The target is a GIY-YIG domain-containing protein from the Bacteroidota/Chlorobiota group: MFDELEKYKQKDHFFFMGEEEEIYSVCNAPRAESGVYIVYALQGGGIELVYIGSSGKVNNKGKIRHQLGGLYDEIVGLHMFAKETRKKSLGQKLKAEKIEALDVYWYVTLDSENKDIPLFVKATIMQRFYEMSGRLPRWNKEF

The starting binder is a nanobody, numbered sequentially along its chain: DVQLVESGGGLVQPGGSLRLSCAASESIFKKKAMAWYRQGPGEQRELVAVIIKKDIAFYADSVKGRFTISRDNAKNMVYLLMSNLRPEDTAVYYCNRNSRRPWGQGTQVTVSS

Backbone model:
Amino acid sequence: MFDELEKYKQKDHFFFMGEEEEIYSVCNAPRAESGVYIVYALQGGGIELVYIGSSGKVNNKGKIRHQLGGLYDEIVGLHMFAKETRKKSLGQKLKAEKIEALDVYWYVTLDSENKDIPLFVKATIMQRFYEMSGRLPRWNKEF
Amino acid sequence: DVQLVESGGGLVQPGGSLRLSCAASESIFKKKAMAWYRQGPGEQRELVAVIIKKDIAFYADSVKGRFTISRDNAKNMVYLLMSNLRPEDTAVYYCNRNSRRPWGQGTQVTVSS
């Protein structure tokens, strides 16, 4: 867990098990908000952080540019995978890696209380992960 | 709306044990993730344990080896067996399906000598 994320008041998580549900039906992330999300794989009795992602940008006029559908669409659109692998069902990918479930945490970093650029927050927690483990999360191919 | 009712909390000494129960108002546990959460004084609610399909369980590091989540789908019950309790386990405990509102009232667990 990253202590720097605890200050965000708009945050939650959800589980996705694949076979008997669709990620769009269980994802509780907001459709009009921007921030970061962290994906954990529940596998073999353990929990592994496998991806760090973000949604939303700030432009050179200081305007917040929420991507269409916000954190929700970023997560359910499976942007944690490369375009060419997004066509495989998420359930098939989880089964191939022997993952029992995903646990997805999301945090709104741009709201009335916090003006933290999603990419900056993502980079901060990515750097922390790299310092702790010597690598990126295994679904973050490069950063 | 599914209503979830937590029970079984109480005051225990360090090293003690408790079994928490979670009853659902309807039969929705089958093939769903069910979880226990806790919220300590002045803290945010945190995930403690989750039970998924085929009754496979996962635990937060702080409770692994001391707590056991289980369920009885025929009775619409989820349980949390808590052993070797410590003062830092003091919290209100909630059960929930996939962090969905509404939350129950929870059940207070207090670990104190």

The site takes in the target's strand from K11 to F15, a loop bearing M17, E19 and E20, the turn from L42 to I47, and nearby E100. Every structure and binding effect here is inferred by computation, not observed. Each mutant is compared with the template, the best design so far.

## Position 53

In CDR2, K53S replaces a lysine that forms a salt bridge with the target's E19. Mutant and template are predicted to bind about equally: true or false?

False; the mutant does worse. Serine finds no steady partner, and the binder's I52 loses contact with the target's E100 and A101. The charge pair probably helps anchor this loop.

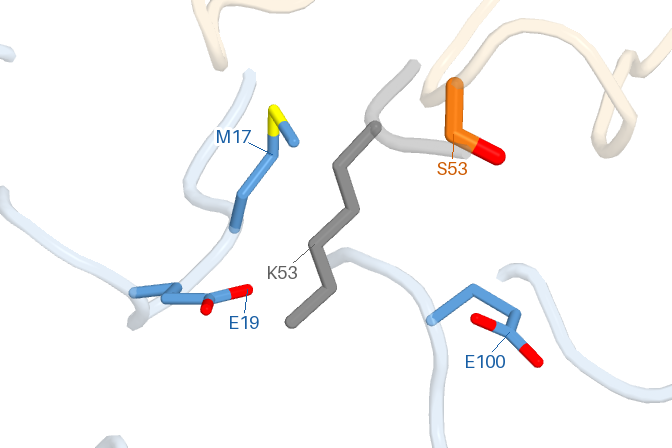
K53S near the target's M17, E19 and E100, with the old side chain gray, the new one orange and target residues blue. Each close-up shows one of several predicted models, with close polar atoms joined by dashes; the discussion ignores those that don't recur across predictions.

## Positions 33 and 53

A33Q changes a CDR1 alanine resting against the target's F15, while K53L replaces the lysine paired with E19. Does this weaken the predicted interaction?

Yes, greatly. Glutamine touches the target's F15 and M17, but leucine holds nothing. The missing salt bridge likely contributes, and a polar amide may suit that greasy patch poorly.

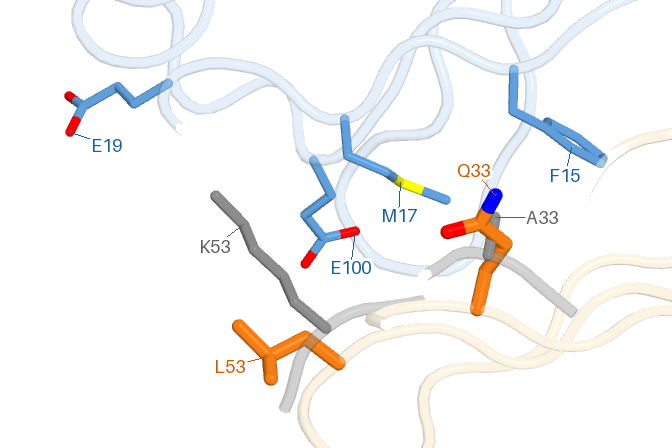
A33Q and K53L with the target's F15, M17, E19 and E100.

## Position 58

F58Y adds a hydroxyl to a CDR2 ring lying against the target's L42, Q43, G45, G46, I47 and E100. Is predicted binding lost?

No, it's gained, and this mutant becomes the template. Tyrosine keeps those contacts and hydrogen-bonds to the target's E100 and the backbone of L42 and Q43. The glycine-rich turn exposes backbone, which plausibly rewards a ring with a polar tip.

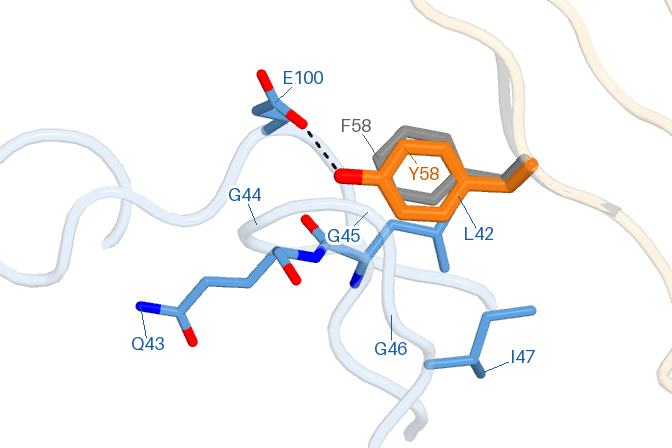
F58Y beside the target's L42 to I47 and E100.

## Positions 33 and 55

A33L enlarges the alanine touching the target's F15 and M17; D55T changes a CDR2 residue with no steady contact. Is it true that predicted binding stays about level?

No, it improves, and both swaps enter the template. Leucine meets the same residues, perhaps filling the hydrophobic space better. The binder's Q44 gains a hydrogen bond to the target's K9 backbone, while its K31 loses a salt bridge to E20. Threonine touches nothing, but removing a negative charge could help near an acidic site, so the credit cannot be assigned.

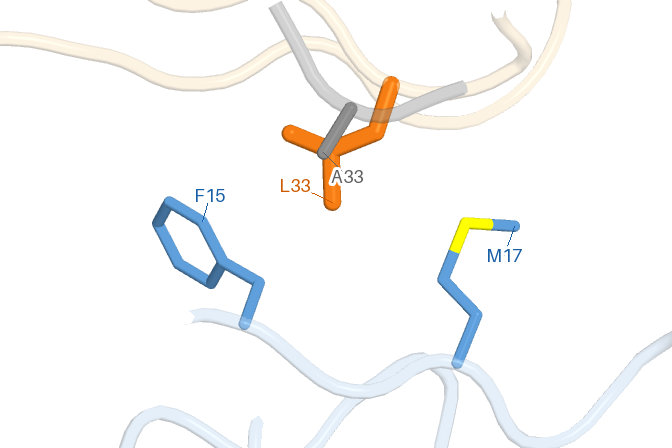
A33L against the target's F15 and M17.

## Position 56

I56S shortens a CDR2 side chain that leans on the target's E100. Does the modelled interaction weaken?

No, it is essentially unaffected, and the template stays. Serine hydrogen-bonds to that glutamate, apparently an even trade for the packing.

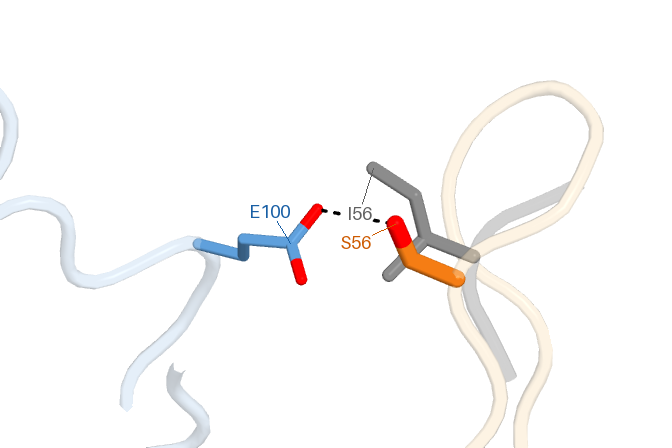
I56S beside the target's E100.

## Positions 50 and 99

V50T alters a CDR2 valine touching the target's F15, and S99H replaces a CDR3 serine hydrogen-bonded to D12. Is binding expected to suffer?

Yes, it declines steeply. Threonine still meets the target's F15, and histidine keeps the D12 bond while pressing against D12 and H13. Yet the binder's Q44 and Y58 lose bonds to the target's K9 and G45 backbone. Either swap could be responsible.

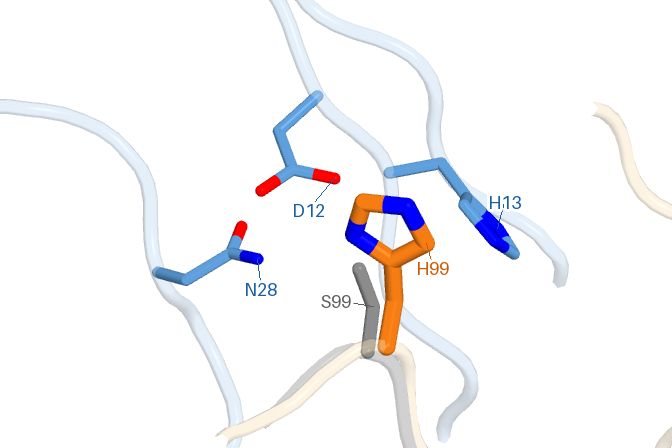
S99H with the target's D12, H13 and N28.

## Position 99

Now S99H comes alone, replacing the serine bonded to the target's D12. Mutant and template should bind about equally in the model: true or false?

False; the mutant is far worse. Histidine makes the same contacts as before, and the same distant bonds vanish. This swap therefore suffices for the damage, perhaps because its ring nudges the whole binder.

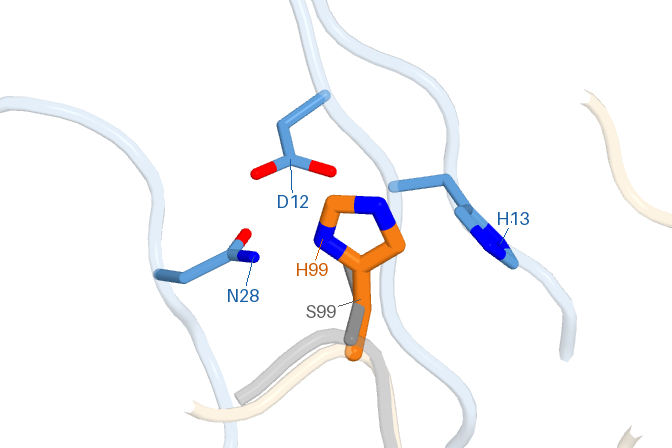
S99H alone, near the target's D12, H13 and N28.

## Positions 33 and 58

L33D puts an acid where leucine meets the target's F15 and M17. Y58I replaces the ring that covers the target's L42 to I47 turn and bonds to its backbone. Does the predicted interaction weaken?

Yes, severely, and no reliable binding arrangement emerges. Burying a charge and losing the ring are both plausible causes.

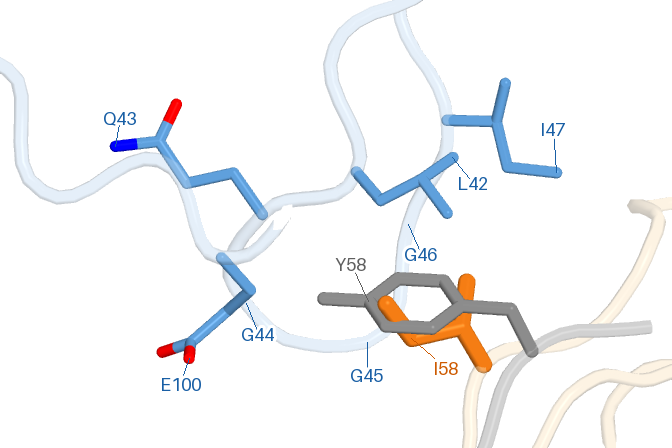
Y58I with the target's L42 to I47 and E100.

## Positions 58 and 99

Y58F removes the hydroxyl from a residue bonded to the target's Q43 and G45 backbone, and S99N replaces the serine bonded to D12. Is predicted binding lost?

No, it's preserved, without displacing the template. Phenylalanine keeps most of the packing but no hydrogen bonds. Asparagine holds the target's D12 and adds a bond to the H13 backbone. The binder's K53 switches from the target's E19 to E100, and its R97 pairs with E21. Gains may offset losses.

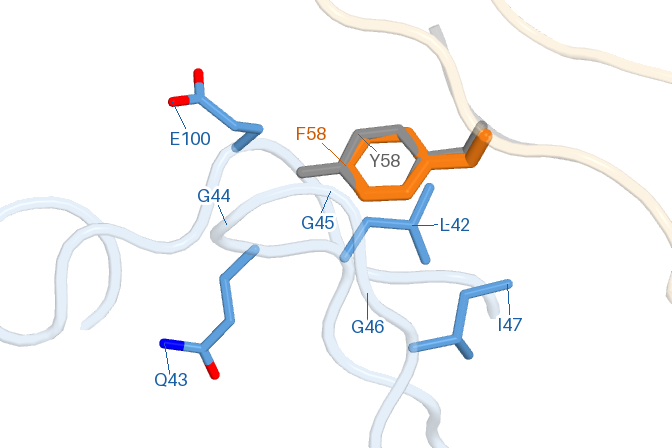
Y58F along the target's L42 to I47 and E100.

## Positions 52 and 98

I52W enlarges a CDR2 residue touching the target's M17 and E100. N98L replaces a CDR3 asparagine that touches the target's F15 and bonds to its backbone. Would you predict about equal binding?

The mutant fares far worse, and the model cannot place it with confidence. Tryptophan may be too bulky, and leucine's side chain cannot hydrogen-bond, but their effects are not separated.

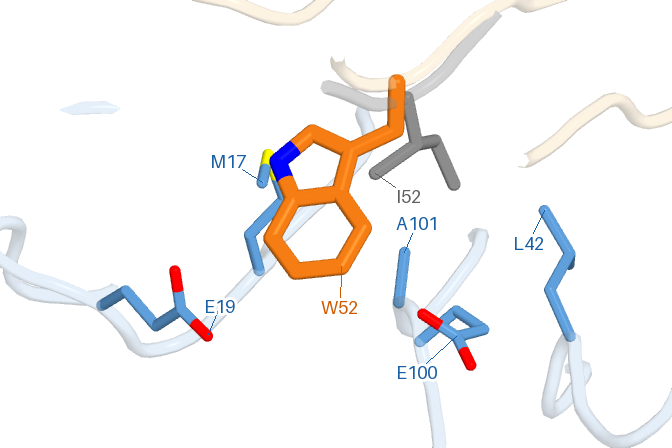
I52W laid onto the template's pose, near the target's M17, E19, L42, E100 and A101.

## Position 52

I52Y puts a ring in place of the isoleucine between the target's M17 and E100. Does that weaken the computed interaction?

Yes, sharply. Tyrosine keeps only the target's E100, while the binder's K53 loses E19 and its Y58 loses Q43 packing and the G45 bond. A large ring seems to disturb its CDR2 neighbours.

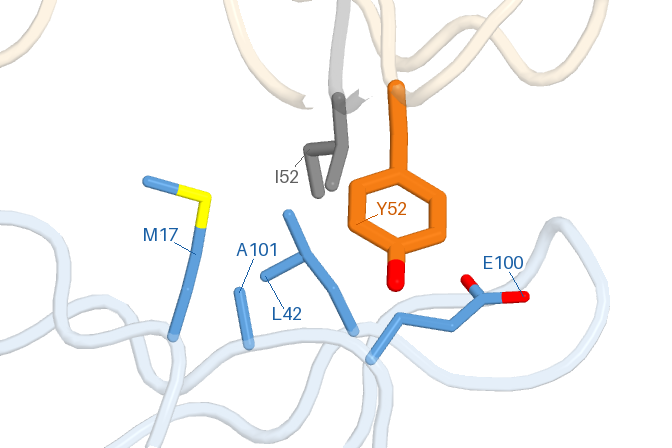
I52Y among the target's M17, L42, E100 and A101.

## Positions 56 and 99

I56T changes the isoleucine against the target's E100, and S99N the serine bonded to D12. Does predicted binding fall?

No, it holds, and the template is unchanged. Threonine both touches and hydrogen-bonds to the target's E100, while asparagine again bonds to D12 and the H13 backbone. Both positions appear to accept compact polar residues.

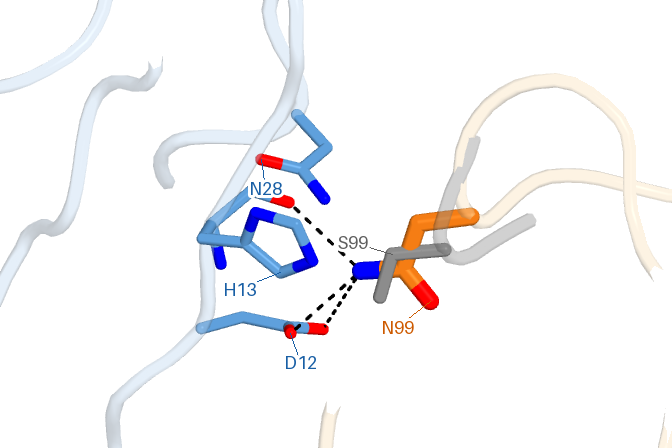
S99N near the target's D12, H13 and N28.

## Position 99 again

S99K offers a positive charge where serine bonds to the target's D12. The two designs are predicted to bind about equally: true or false?

False; the mutant binds worse. Lysine does form a salt bridge with the target's D12 and touches H13, but the binder's I52 loses M17. Its length may cost more than its charge earns.

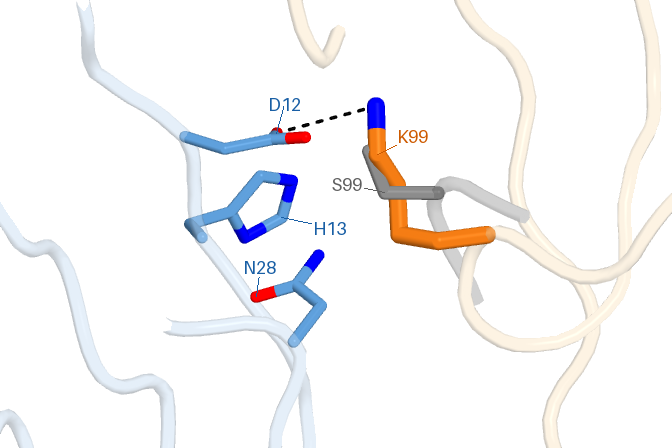
S99K with the target's D12, H13 and N28.

## Positions 56 and 100

I56S again shortens the residue against the target's E100, while R100M replaces a CDR3 arginine bonded to the target's S25 backbone. Does the modelled interaction weaken?

No, it tightens, and both swaps join the template. Serine bonds to the target's E100, and methionine has no steady partner. The binder's Q44 and S99 gain contact with the target's K11 and H13. Since I56S alone was neutral, R100M or the combination is the likely cause, though the contacts don't clearly explain why.

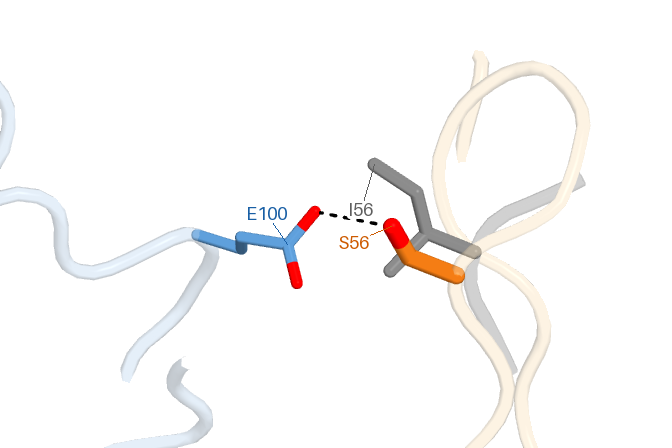
I56S next to the target's E100.

## Positions 35 and 99

A35P changes a CDR1 alanine that only grazes the target's F15. S99L replaces the serine that bonds to the target's D12, touches H13 and makes a backbone bond with N28. Is predicted binding lost?

Yes, heavily, and the binder shifts. Proline meets the target's F15, and leucine touches D12, H13 and Y105 without hydrogen bonds. The binder's Y37 loses its packing with the target's H13. Proline could distort the strand, or leucine could misfit this polar spot.

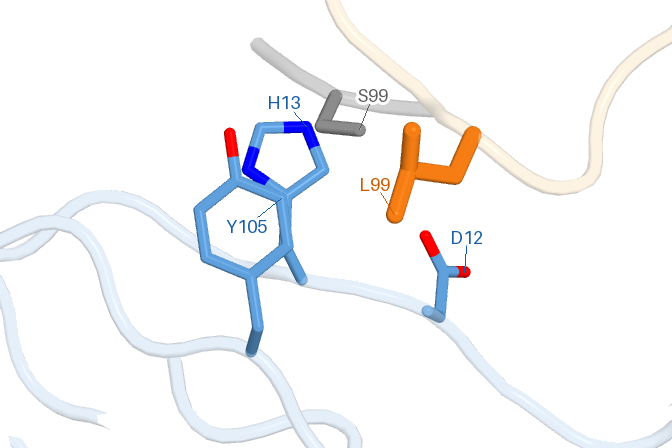
S99L near the target's D12, H13 and Y105, with the old binder laid onto the new pose.

## Positions 58 and 99 again

Y58F alters the tyrosine bonded to the target's Q43, G45 and E100, and S99Q lengthens the serine at D12. Is the expected binding about equal?

No, it is far worse. Phenylalanine keeps the packing but loses the bonds. Glutamine bonds to the target's D12 and H13, yet the binder's N98 loses F14. Y58F was tolerated alongside asparagine on an earlier template, so glutamine's extra length is a suspect.

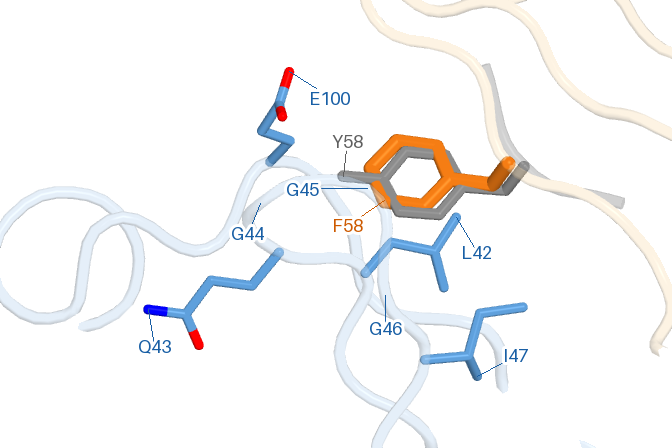
Y58F against the target's L42 to I47 and E100.

## Positions 33 and 98

L33R puts a charge where leucine touches the target's F15 and M17. N98V replaces the asparagine that meets the target's F14 and F15 and bonds to the F15 backbone. Does the predicted interaction weaken?

Yes, drastically, leaving no dependable model of the complex. Arginine may suit the hydrophobic patch badly, and valine's side chain cannot hydrogen-bond; either could matter.

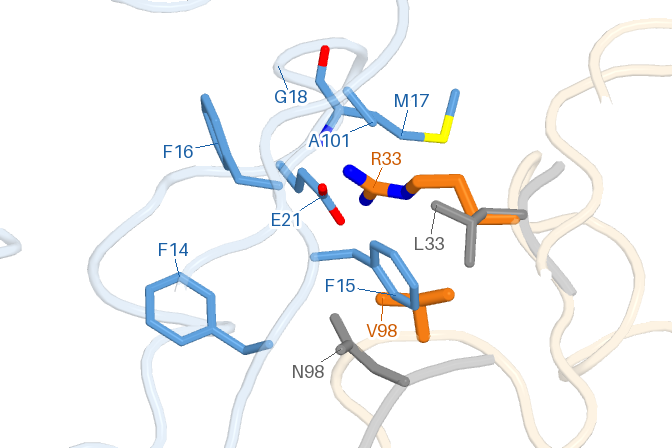
L33R and N98V laid onto the template's pose, near the target's F14 to G18, E21 and A101.

## What this target wants

The best design carries A33L, D55T, I56S, F58Y and R100M, and is predicted to bind far better than the start: DVQLVESGGGLVQPGGSLRLSCAASESIFKKKLMAWYRQGPGEQRELVAVIIKKTSAYYADSVKGRFTISRDNAKNMVYLLMSNLRPEDTAVYYCNRNSMRPWGQGTQVTVSS

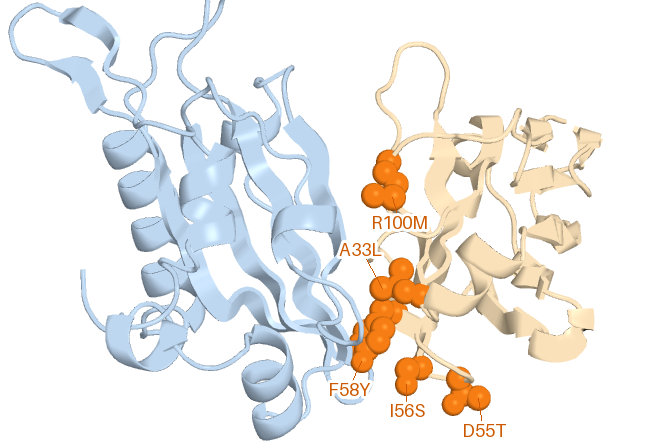
The whole final complex, with the target pale blue, the binder pale orange and the changed side chains as orange spheres.

The predictions favor aliphatic side chains at binder positions 33, 47, 50 and 52, covering the target's F15 and M17. They favor tyrosine at 58 against the glycine-rich turn, and lysine at 53 for the target's E19. Along the target's strand, the binder's Y37, Q44 and N98 supply hydrogen bonds, and position 99 prefers serine or asparagine facing D12. Position 56 is permissive, and arginine at 100 appears dispensable.

They disfavor large rings at 52, bulky or long residues at 99, and losing the charge at 53. Charges at 33 and hydrophobic residues at 98 also look risky, although these were tested only alongside other swaps.